Editing a nanobody against a bacterial cysteine methyltransferase

The target, a bacterial cysteine methyltransferase: MKTEHHSTLHQRIFDLVEAIPAGKVATYGQIGAIVGGCSGRIVGFALASLRYTEDRQVPWQRVINRQGKISLTGPDAALQRALLEDEGVRFDTEGVIDLAEFGWKT

The starting nanobody (VHH): QVQLVETGGGLVQPGGSLRLSCTASGFTVSKRIMTWYRQAPGKQRELVAVITNKDGKTNYTDSVRGRFTISRDNTKNMVYLQMNSLKPEDTAVYYCNVGMSDSWGQGTQVTVSS

Predicted starting complex, target first:
């Protein structure tokens, strides 16, 4: 049984993101809808908090915006793209991932 | 607190080699995705190499693939960048980093000039 504490919503978000297969992606809104009671914005905040912890290996790179694009900027965006490409995800010339091909079907 | 210290930079001729080292403290390198970035004067930082936390897979930007190798030593909590066949366009300050961290070290200067 997983430990319960004040970050239970974050924990549920992380558990779901860990279920996304390598080579597939989900949107922030998709994650929020499945978890329930949270928006895609809250999902984004939970994933950003991973900057401050080393106790989980959450595949945060597999979460993108509803346009099929990376929402991060700068070095973080370059890292996310590199990790996704390593998993076999492709980007078009506009930086868009084809959600029909790579979108996680739950 | 996260601290990253890069060493091993220097002046080298084209075709030469350098090995950069990154000493990490405040976290365990084997538990995190580790990266090397570089920044040439007047340019944005660009990703150079990645080593993943789970299976240790590596990836590289196209301009260095086949010439650079990222690795880590989990017992020393260190990350390395072996740079071979250096070219003038590799001249930059090199930084290591961890995941999505905002903490950057001072970097180490690599200068490749004929």
């Amino acid at each position: 049984m997983k430990t319960e504490h004040h970050s239970t919503l974050h924990q549920r978000i992380f558990d779901l993101v860990e279920a996304i297969p390598a080579g597939k992606v989900a949107t922030y809104g998709q994650i929020g809808a499945i978890v329930g009671g949270c928006s895609g914005r809250i999902v984004g905040f939970a994933l950003a908090s991973l900057r401050y912890t080393e106790d989980r290996q959450v595949p945060w790179q597999r979460v993108i915006n509803r346009q099929g694009k990376i929402s991060l900027t700068g070095p973080d965006a370059a890292l996310q793209r590199a990790l996704l490409e390593d998993e076999g995800v492709r980007f078009d010339t506009e930086g868009v991932i084809d959600l029909a091909e790579f979108g996680w079907k739950t | 607190q996260v601290q990253l210290v890069e060493t091993g930079g220097g002046l080298v001729q084209p075709g030469g080699s350098l090995r950069l080292s990154c000493t990490a403290s405040g976290f365990t390198v084997s538990k995190r995705i580790m990266t090397w970035y570089r920044q040439a004067p007047g340019k944005q930082r660009e990703l150079v190499a990645v080593i993943t936390n789970k299976d240790g897979k590596t990836n590289y930007t196209d301009s260095v693939r086949g010439r650079f190798t990222i690795s880590r030593d989990n017992t020393k909590n260190m990350v390395y960048l072996q740079m071979n066949s250096l070219k003038p366009e590799d001249t930059a300050v090199y930084y290591c980093n961890v995941g999505m961290s905002d903490s950057w070290g001072q970097g180490t200067q690599v200068t490749v000039s004929s």

The site was mostly helical, with a hydrophobic patch (target W60, P75, A78, L79 and L83) among polar and charged neighbors. Residues are numbered sequentially along each chain, without an antibody numbering scheme. All structures and binding effects here came from calculation, not experiment.

In the starting binder's CDR1, T28 hydrogen-bonded to target E54, K31 lay against that same glutamate, and I33 and T35 met target L83 and L79, respectively. In CDR2, V50 touched target L79, N53 rested on target Q57, and K57 formed a salt bridge with target D86. In CDR3, M100 nestled among target R51, W60 and D76, with a backbone hydrogen bond to R51. From the framework, Y37 and W104 covered target P75, Y37 also bonding to its backbone, while L47 met target A78. Each step was compared with the reference, the best design so far, which at first was this one.

Step 1 tried N53F in CDR2, and predicted affinity fell. The asparagine had rested on target Q57, whereas the phenyl ring lay against target D86 in a shifted pose. Binder T28 lost its backbone hydrogen bond to target E54, binder Y37 its bond to target P75, and binder V50 its contact with target L79. These scattered losses probably outweighed the one new contact.

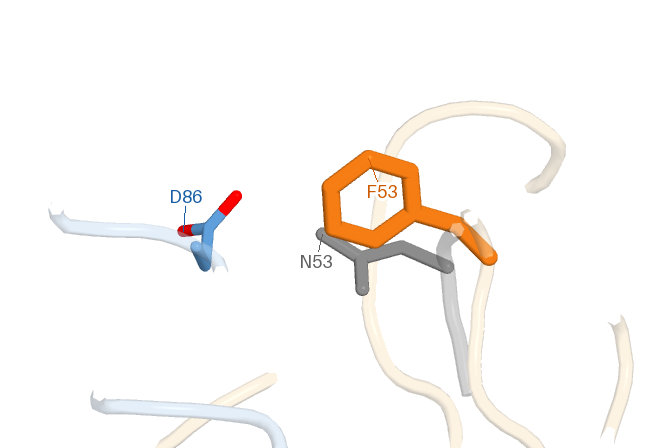
N53F beside target D86, with the old binder laid onto the new pose, the old side chain in gray, the new in orange and the target in blue. In every panel, a dashed line is a polar contact in that particular model; the text counts only contacts that most of the models share.

Step 2, I33L in CDR1, greatly reduced predicted binding. Isoleucine had packed against target L83; with leucine, the binder could not be placed reliably. The two residues are the same size and both hydrophobic, which suggests that the position of the branch mattered.

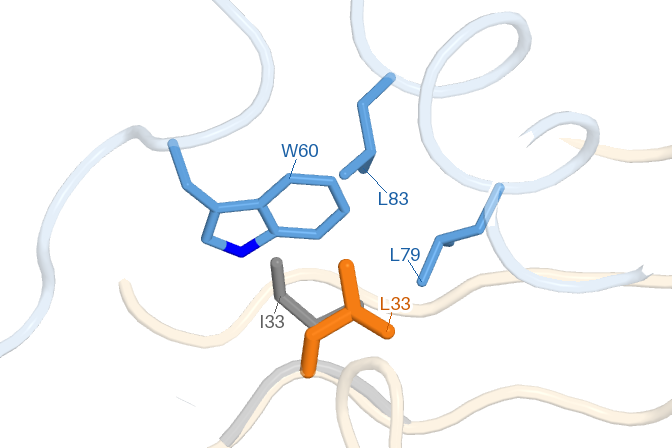
I33L laid onto the earlier design's pose, with target W60, L79 and L83.

Step 3 combined T28N+G99L, a pair strongly disfavored by the calculation. Binder T28 had hydrogen-bonded to target E54, and G99 in CDR3 had only grazed target D76 and L79. The variant yielded no trustworthy pose, so a disturbed polar contact and crowding in CDR3 both remained possible causes.

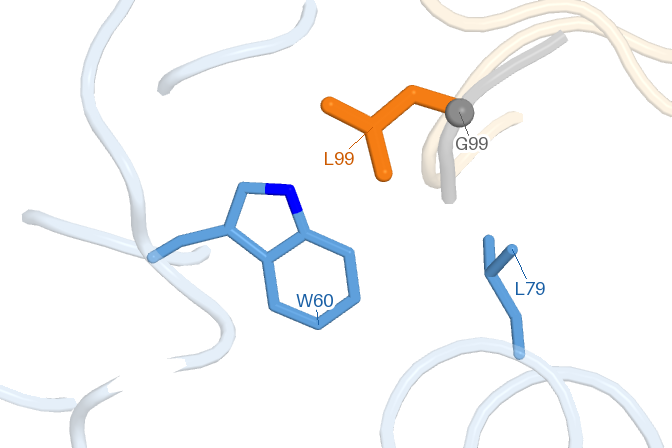
G99L with target W60 and L79.

In step 4, G99P lowered predicted affinity. Proline packed against target W60 and L79, binder L47 reached target L79, and binder M100 gained a backbone hydrogen bond to target D76. In exchange, M100 stopped packing against target R51, and target P75 lost both its bond to binder Y37 and its contact with binder W104. Replacing flexible glycine with a rigid ring apparently cost more at the framework than it gained locally.

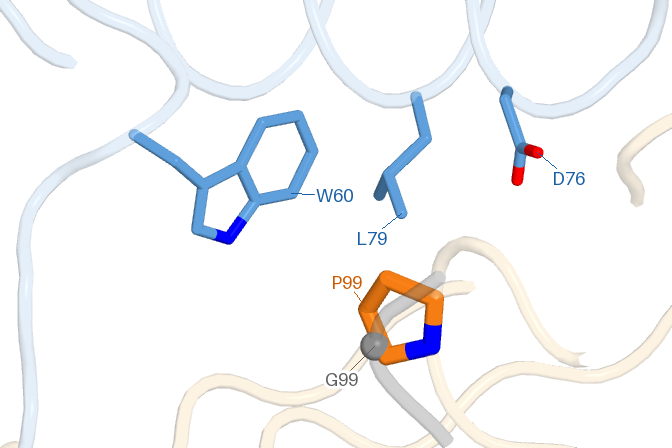
G99P among target W60, D76 and L79.

Step 5 put N53Y+N59Y into CDR2, leaving predicted binding essentially unchanged. Binder Y53 kept the contact with target Q57 and added a hydrogen bond to its backbone. Binder Y59 settled on target A82, which the asparagine had only brushed. Either both edits were neutral or their effects cancelled, and neither was kept.

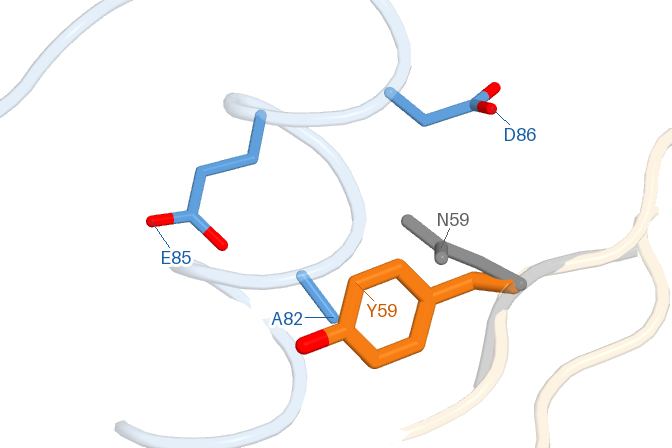
N59Y near target A82, E85 and D86.

With F27K+G99M, step 6, predicted affinity dropped. Both original residues had made only glancing contact. Now binder K27 formed a salt bridge with target E54, and binder M99 lay against target R51 and W60. However, binder T28 lost its backbone bond to target E54, binder K57 its bridge to target D86, and binder M100 its packing on target R51. The new side chains may have competed for partners already in use.

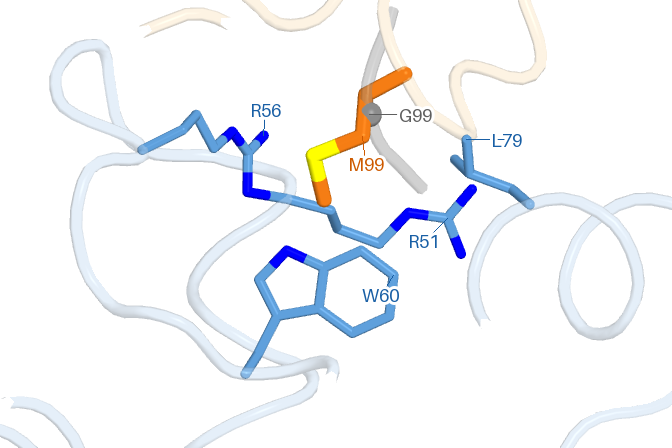
G99M with target R51, R56, W60 and L79.

Step 7, T28K, was disfavored by the calculation. A lysine near target E54 might look like an electrostatic match, but it found no lasting partner, whereas threonine had bonded to that glutamate through both backbone and side chain. The bridge from binder K57 to target D86 also disappeared. A short, well-placed hydroxyl seemed to be worth more than a charge on a long, mobile chain.

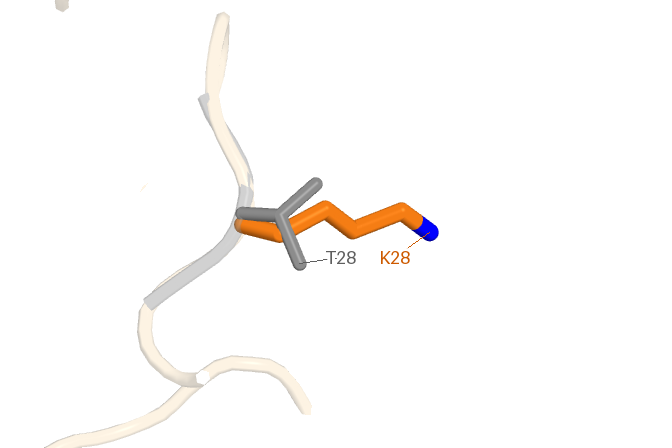
T28K, with the old binder laid onto the new pose and no target residue close enough to draw.

Step 8 made the CDR1 edit R32K, and predicted binding was reduced. Arginine had only skimmed target L50, R51, T53 and E54, while lysine bonded to the backbone of target T53 and E54 and packed against E54. These closer contacts did not explain the loss.

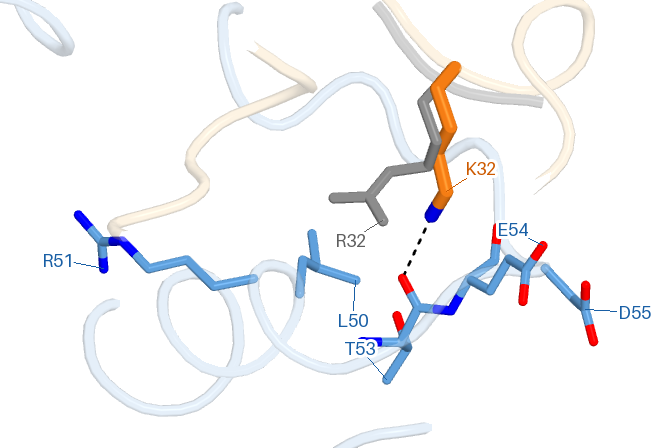
R32K beside target L50, R51, T53, E54 and D55.

In step 9, R32G sent predicted affinity sharply down. The arginine's contacts had been faint, yet without it no dependable pose emerged. Its side chain may have helped shape CDR1, a role that glycine could hardly fill.

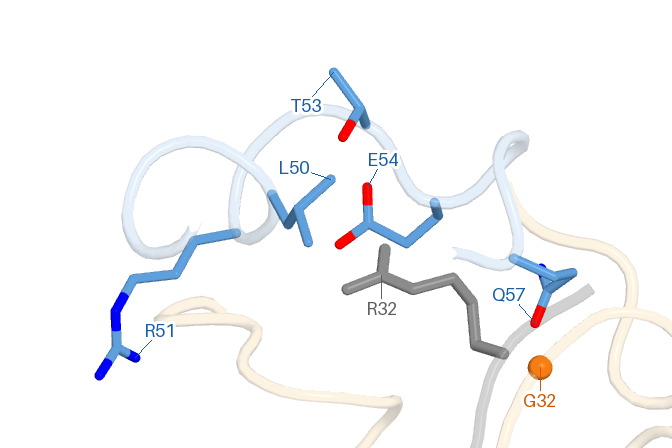
R32G with target L50, R51, T53, E54 and Q57.

Step 10 tried T52Q in CDR2, and predicted affinity rose. Threonine had scarcely reached target L83, while the longer glutamine hydrogen-bonded to target D86. An amide is a good donor to a carboxylate, and the extra reach probably supplied this bond without straining the rest of the interface. The T52Q design became the reference.

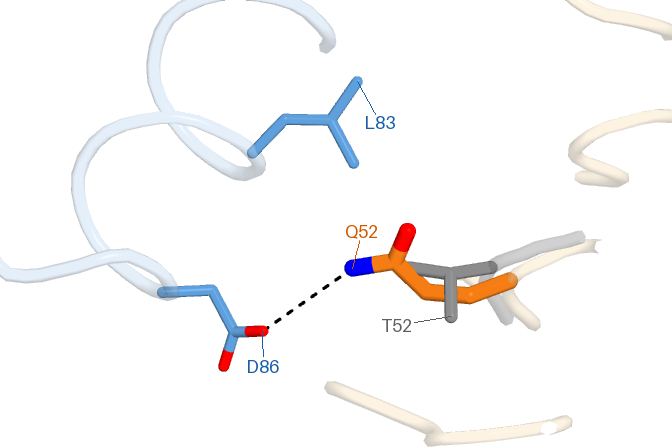
T52Q next to target L83 and D86.

Step 11 added N59D, and predicted binding was much reduced. Binder N59 had sat at the fringe of target A82 and D86, and the aspartate variant could not be positioned with confidence. Because this edit changes charge with little change in shape, repulsion from target D86 was a plausible cause.

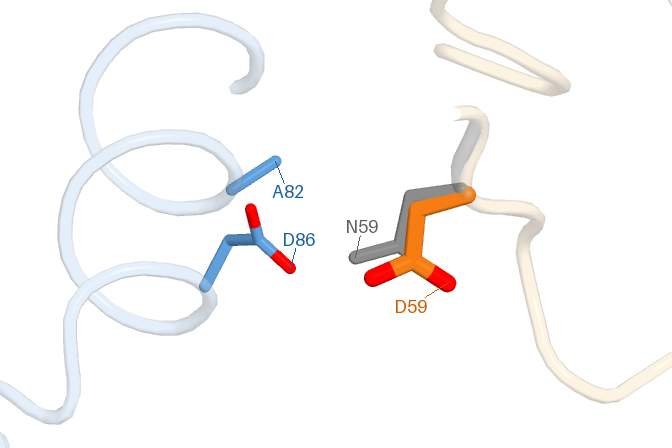
N59D laid onto the earlier design's pose, near target A82 and D86.

Step 12, M100L in CDR3, was favored by the calculation. In the current reference, methionine packed against target W60 and D76 but held target R51 only through the backbone hydrogen bond. Leucine kept all of this and packed against R51 too. Its more compact, less flexible side chain may have fitted the spot more snugly. The reference now carried T52Q+M100L.

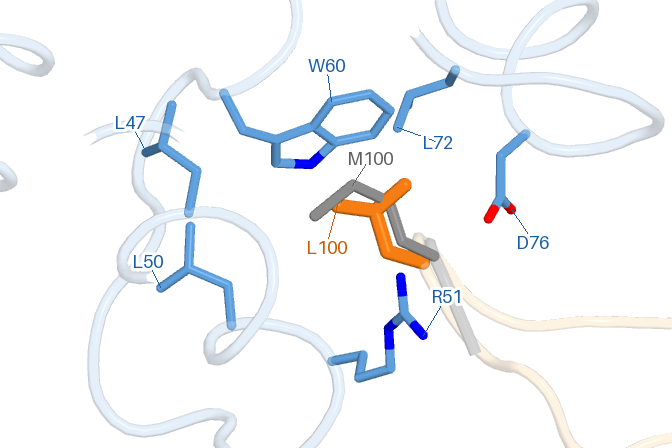
M100L among target L47, L50, R51, W60, L72 and D76.

In step 13, L100I reduced predicted binding. Isoleucine still touched target R51, W60 and D76, but the backbone hydrogen bond to R51 was gone. Isoleucine branches right beside the main chain, which may have altered how the loop sat against the target.

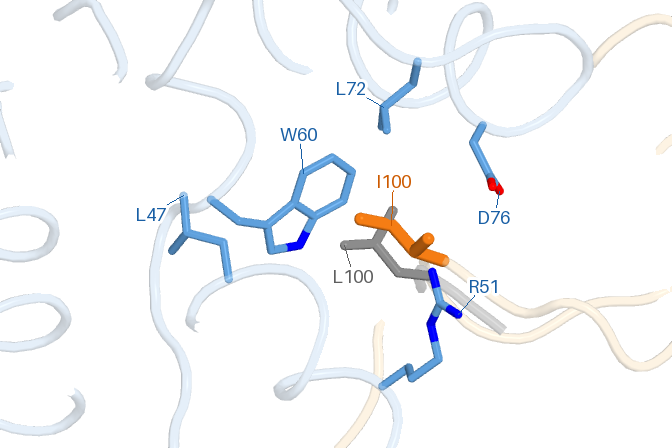
L100I with target L47, R51, W60, L72 and D76.

Step 14 tried L100V, and predicted affinity fell steeply. Valine retained target W60 and D76 but lost both the bond to target R51 and the packing against it. It branches like isoleucine and is a carbon smaller, so the series suggested that this position needed both reach and freedom from branching beside the backbone.

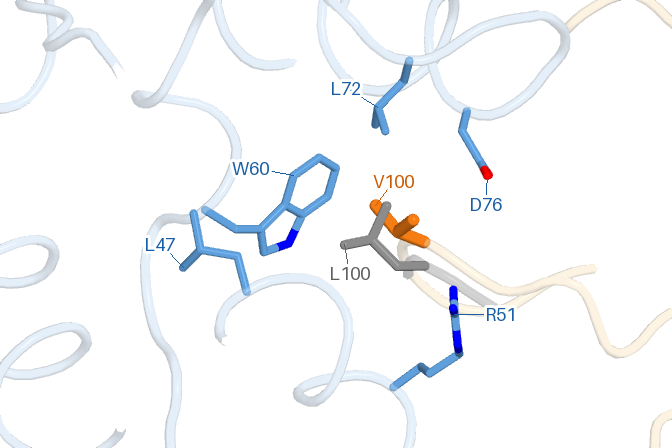
L100V with target L47, R51, W60, L72 and D76.

With R32E, step 15, predicted affinity declined. In this reference binder R32 lay against target E54. Glutamate made no persistent contact, and the binder adopted a different pose. Like charges may have repelled, but charge could not be the whole story, since lysine had also been disfavored here.

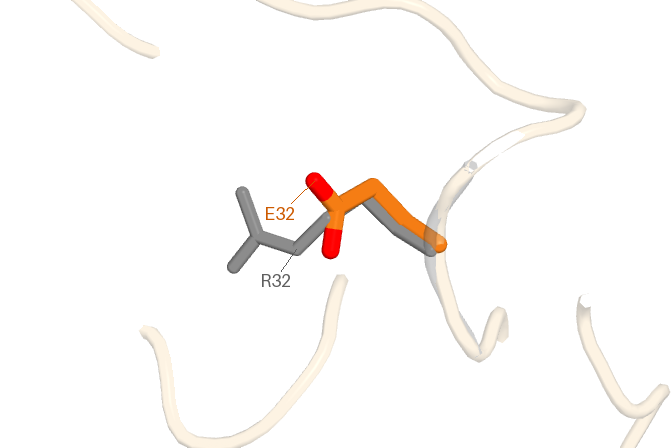
R32E, with the old binder laid onto the new pose and no target residue within drawing range.

Step 16, R32S, was heavily disfavored by the calculation. Again the contact with target E54 vanished and the pose changed. So large a loss with a small neutral residue pointed to the removal of arginine itself as the likely problem.

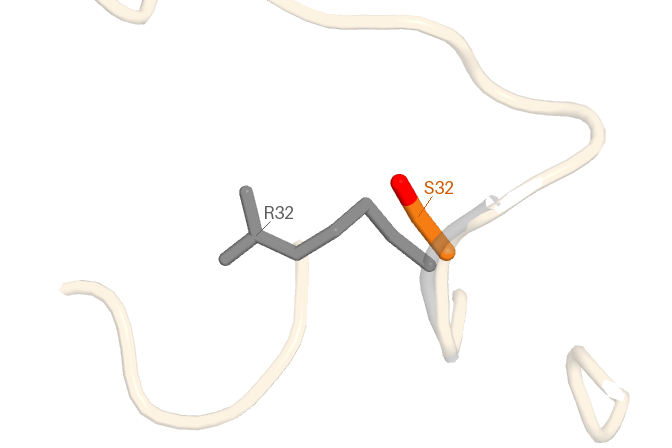
R32S, with the old binder laid onto the new pose and no target residue near enough to show.

Step 17 paired F27Y+R32W, and predicted binding was greatly reduced. Binder Y27 only brushed target E54, as phenylalanine had, while binder W32 kept the packing on E54 and extended it to target T53. The contacts did not account for the result, and the two edits' shares could not be separated.

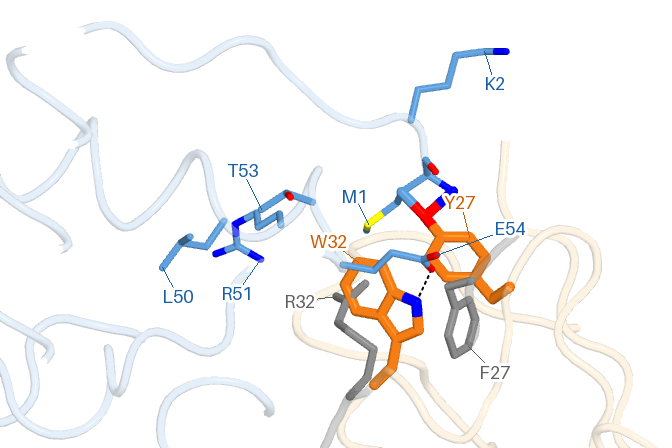
F27Y+R32W with target M1, K2, L50, R51, T53 and E54.

Step 18 paired K57R+D102Y, and predicted binding improved. Binder R57 preserved the salt bridge with target D86, though not lysine's packing against it. In CDR3, D102 had hardly met target R51 and Y52, whereas tyrosine packed against both. An aromatic ring suits the flat faces of arginine and tyrosine, but neither edit was tested alone, so the credit belonged to the pair. Binder L100 lost its backbone bond to target R51, suggesting that this bond was dispensable. Both edits entered the reference.

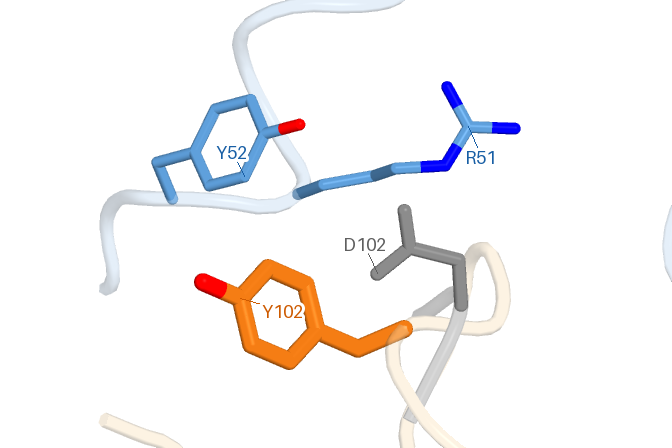
D102Y beside target R51 and Y52.

Step 19, G56D in CDR2, left predicted affinity about level. Neither glycine nor aspartate made a stable contact with the target. Nearby, binder N59 gained a hydrogen bond and packing with target D86, but no net benefit followed, and the edit was dropped.

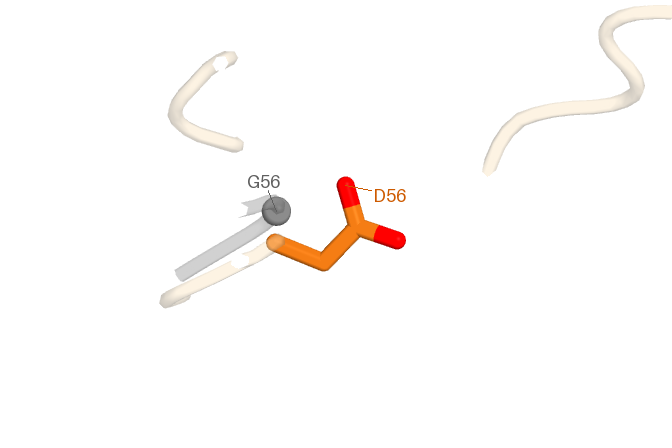
G56D, with no target residue close enough to draw.

The best design overall carried T52Q+K57R+M100L+D102Y. Its predicted binding was far better than that of the start, and its interface was modelled with confidence.

Its sequence: QVQLVETGGGLVQPGGSLRLSCTASGFTVSKRIMTWYRQAPGKQRELVAVIQNKDGRTNYTDSVRGRFTISRDNTKNMVYLQMNSLKPEDTAVYYCNVGLSYSWGQGTQVTVSS

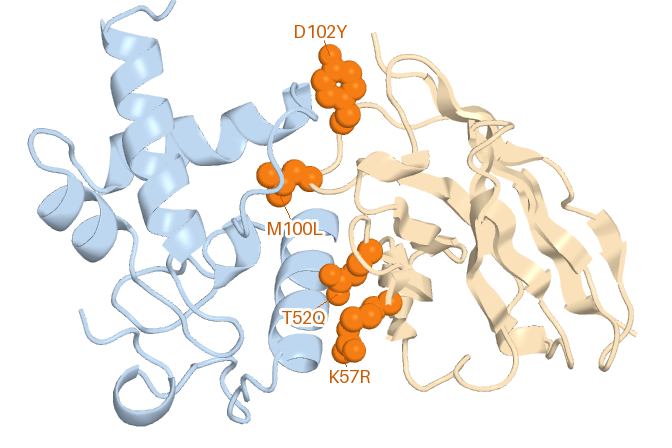
The whole final complex, with the target in pale blue, the binder in pale orange and the side chains of T52Q+K57R+M100L+D102Y as orange spheres.

Taken together, the predictions favored a binder that kept its hydrophobic center intact: I33 on target L83, T35 and V50 on target L79, L47 on target A78, and Y37 and W104 on target P75. Around it they favored polar partners for the target's acids, with threonine at binder position 28 for target E54, and glutamine at 52 plus a positive side chain at 57 for target D86. Arginine at binder position 32 was preferred to every replacement tried; in the final model it lay against target E54 and bonded to the backbone of target R51. In CDR3, the favored arrangement had leucine at 100 against target R51, W60 and D76, the original S101 hydrogen-bonding to target R51 and D76, and tyrosine at 102, tested only alongside K57R, against target R51 and Y52.

The predictions argued against phenylalanine at binder position 53, leucine at 33, lysine at 28, aspartate at 59, and isoleucine or valine at 100, and they disfavored every design that replaced G99. They also gave reason to distrust a new contact that came at the expense of the established ones with target E54 and P75.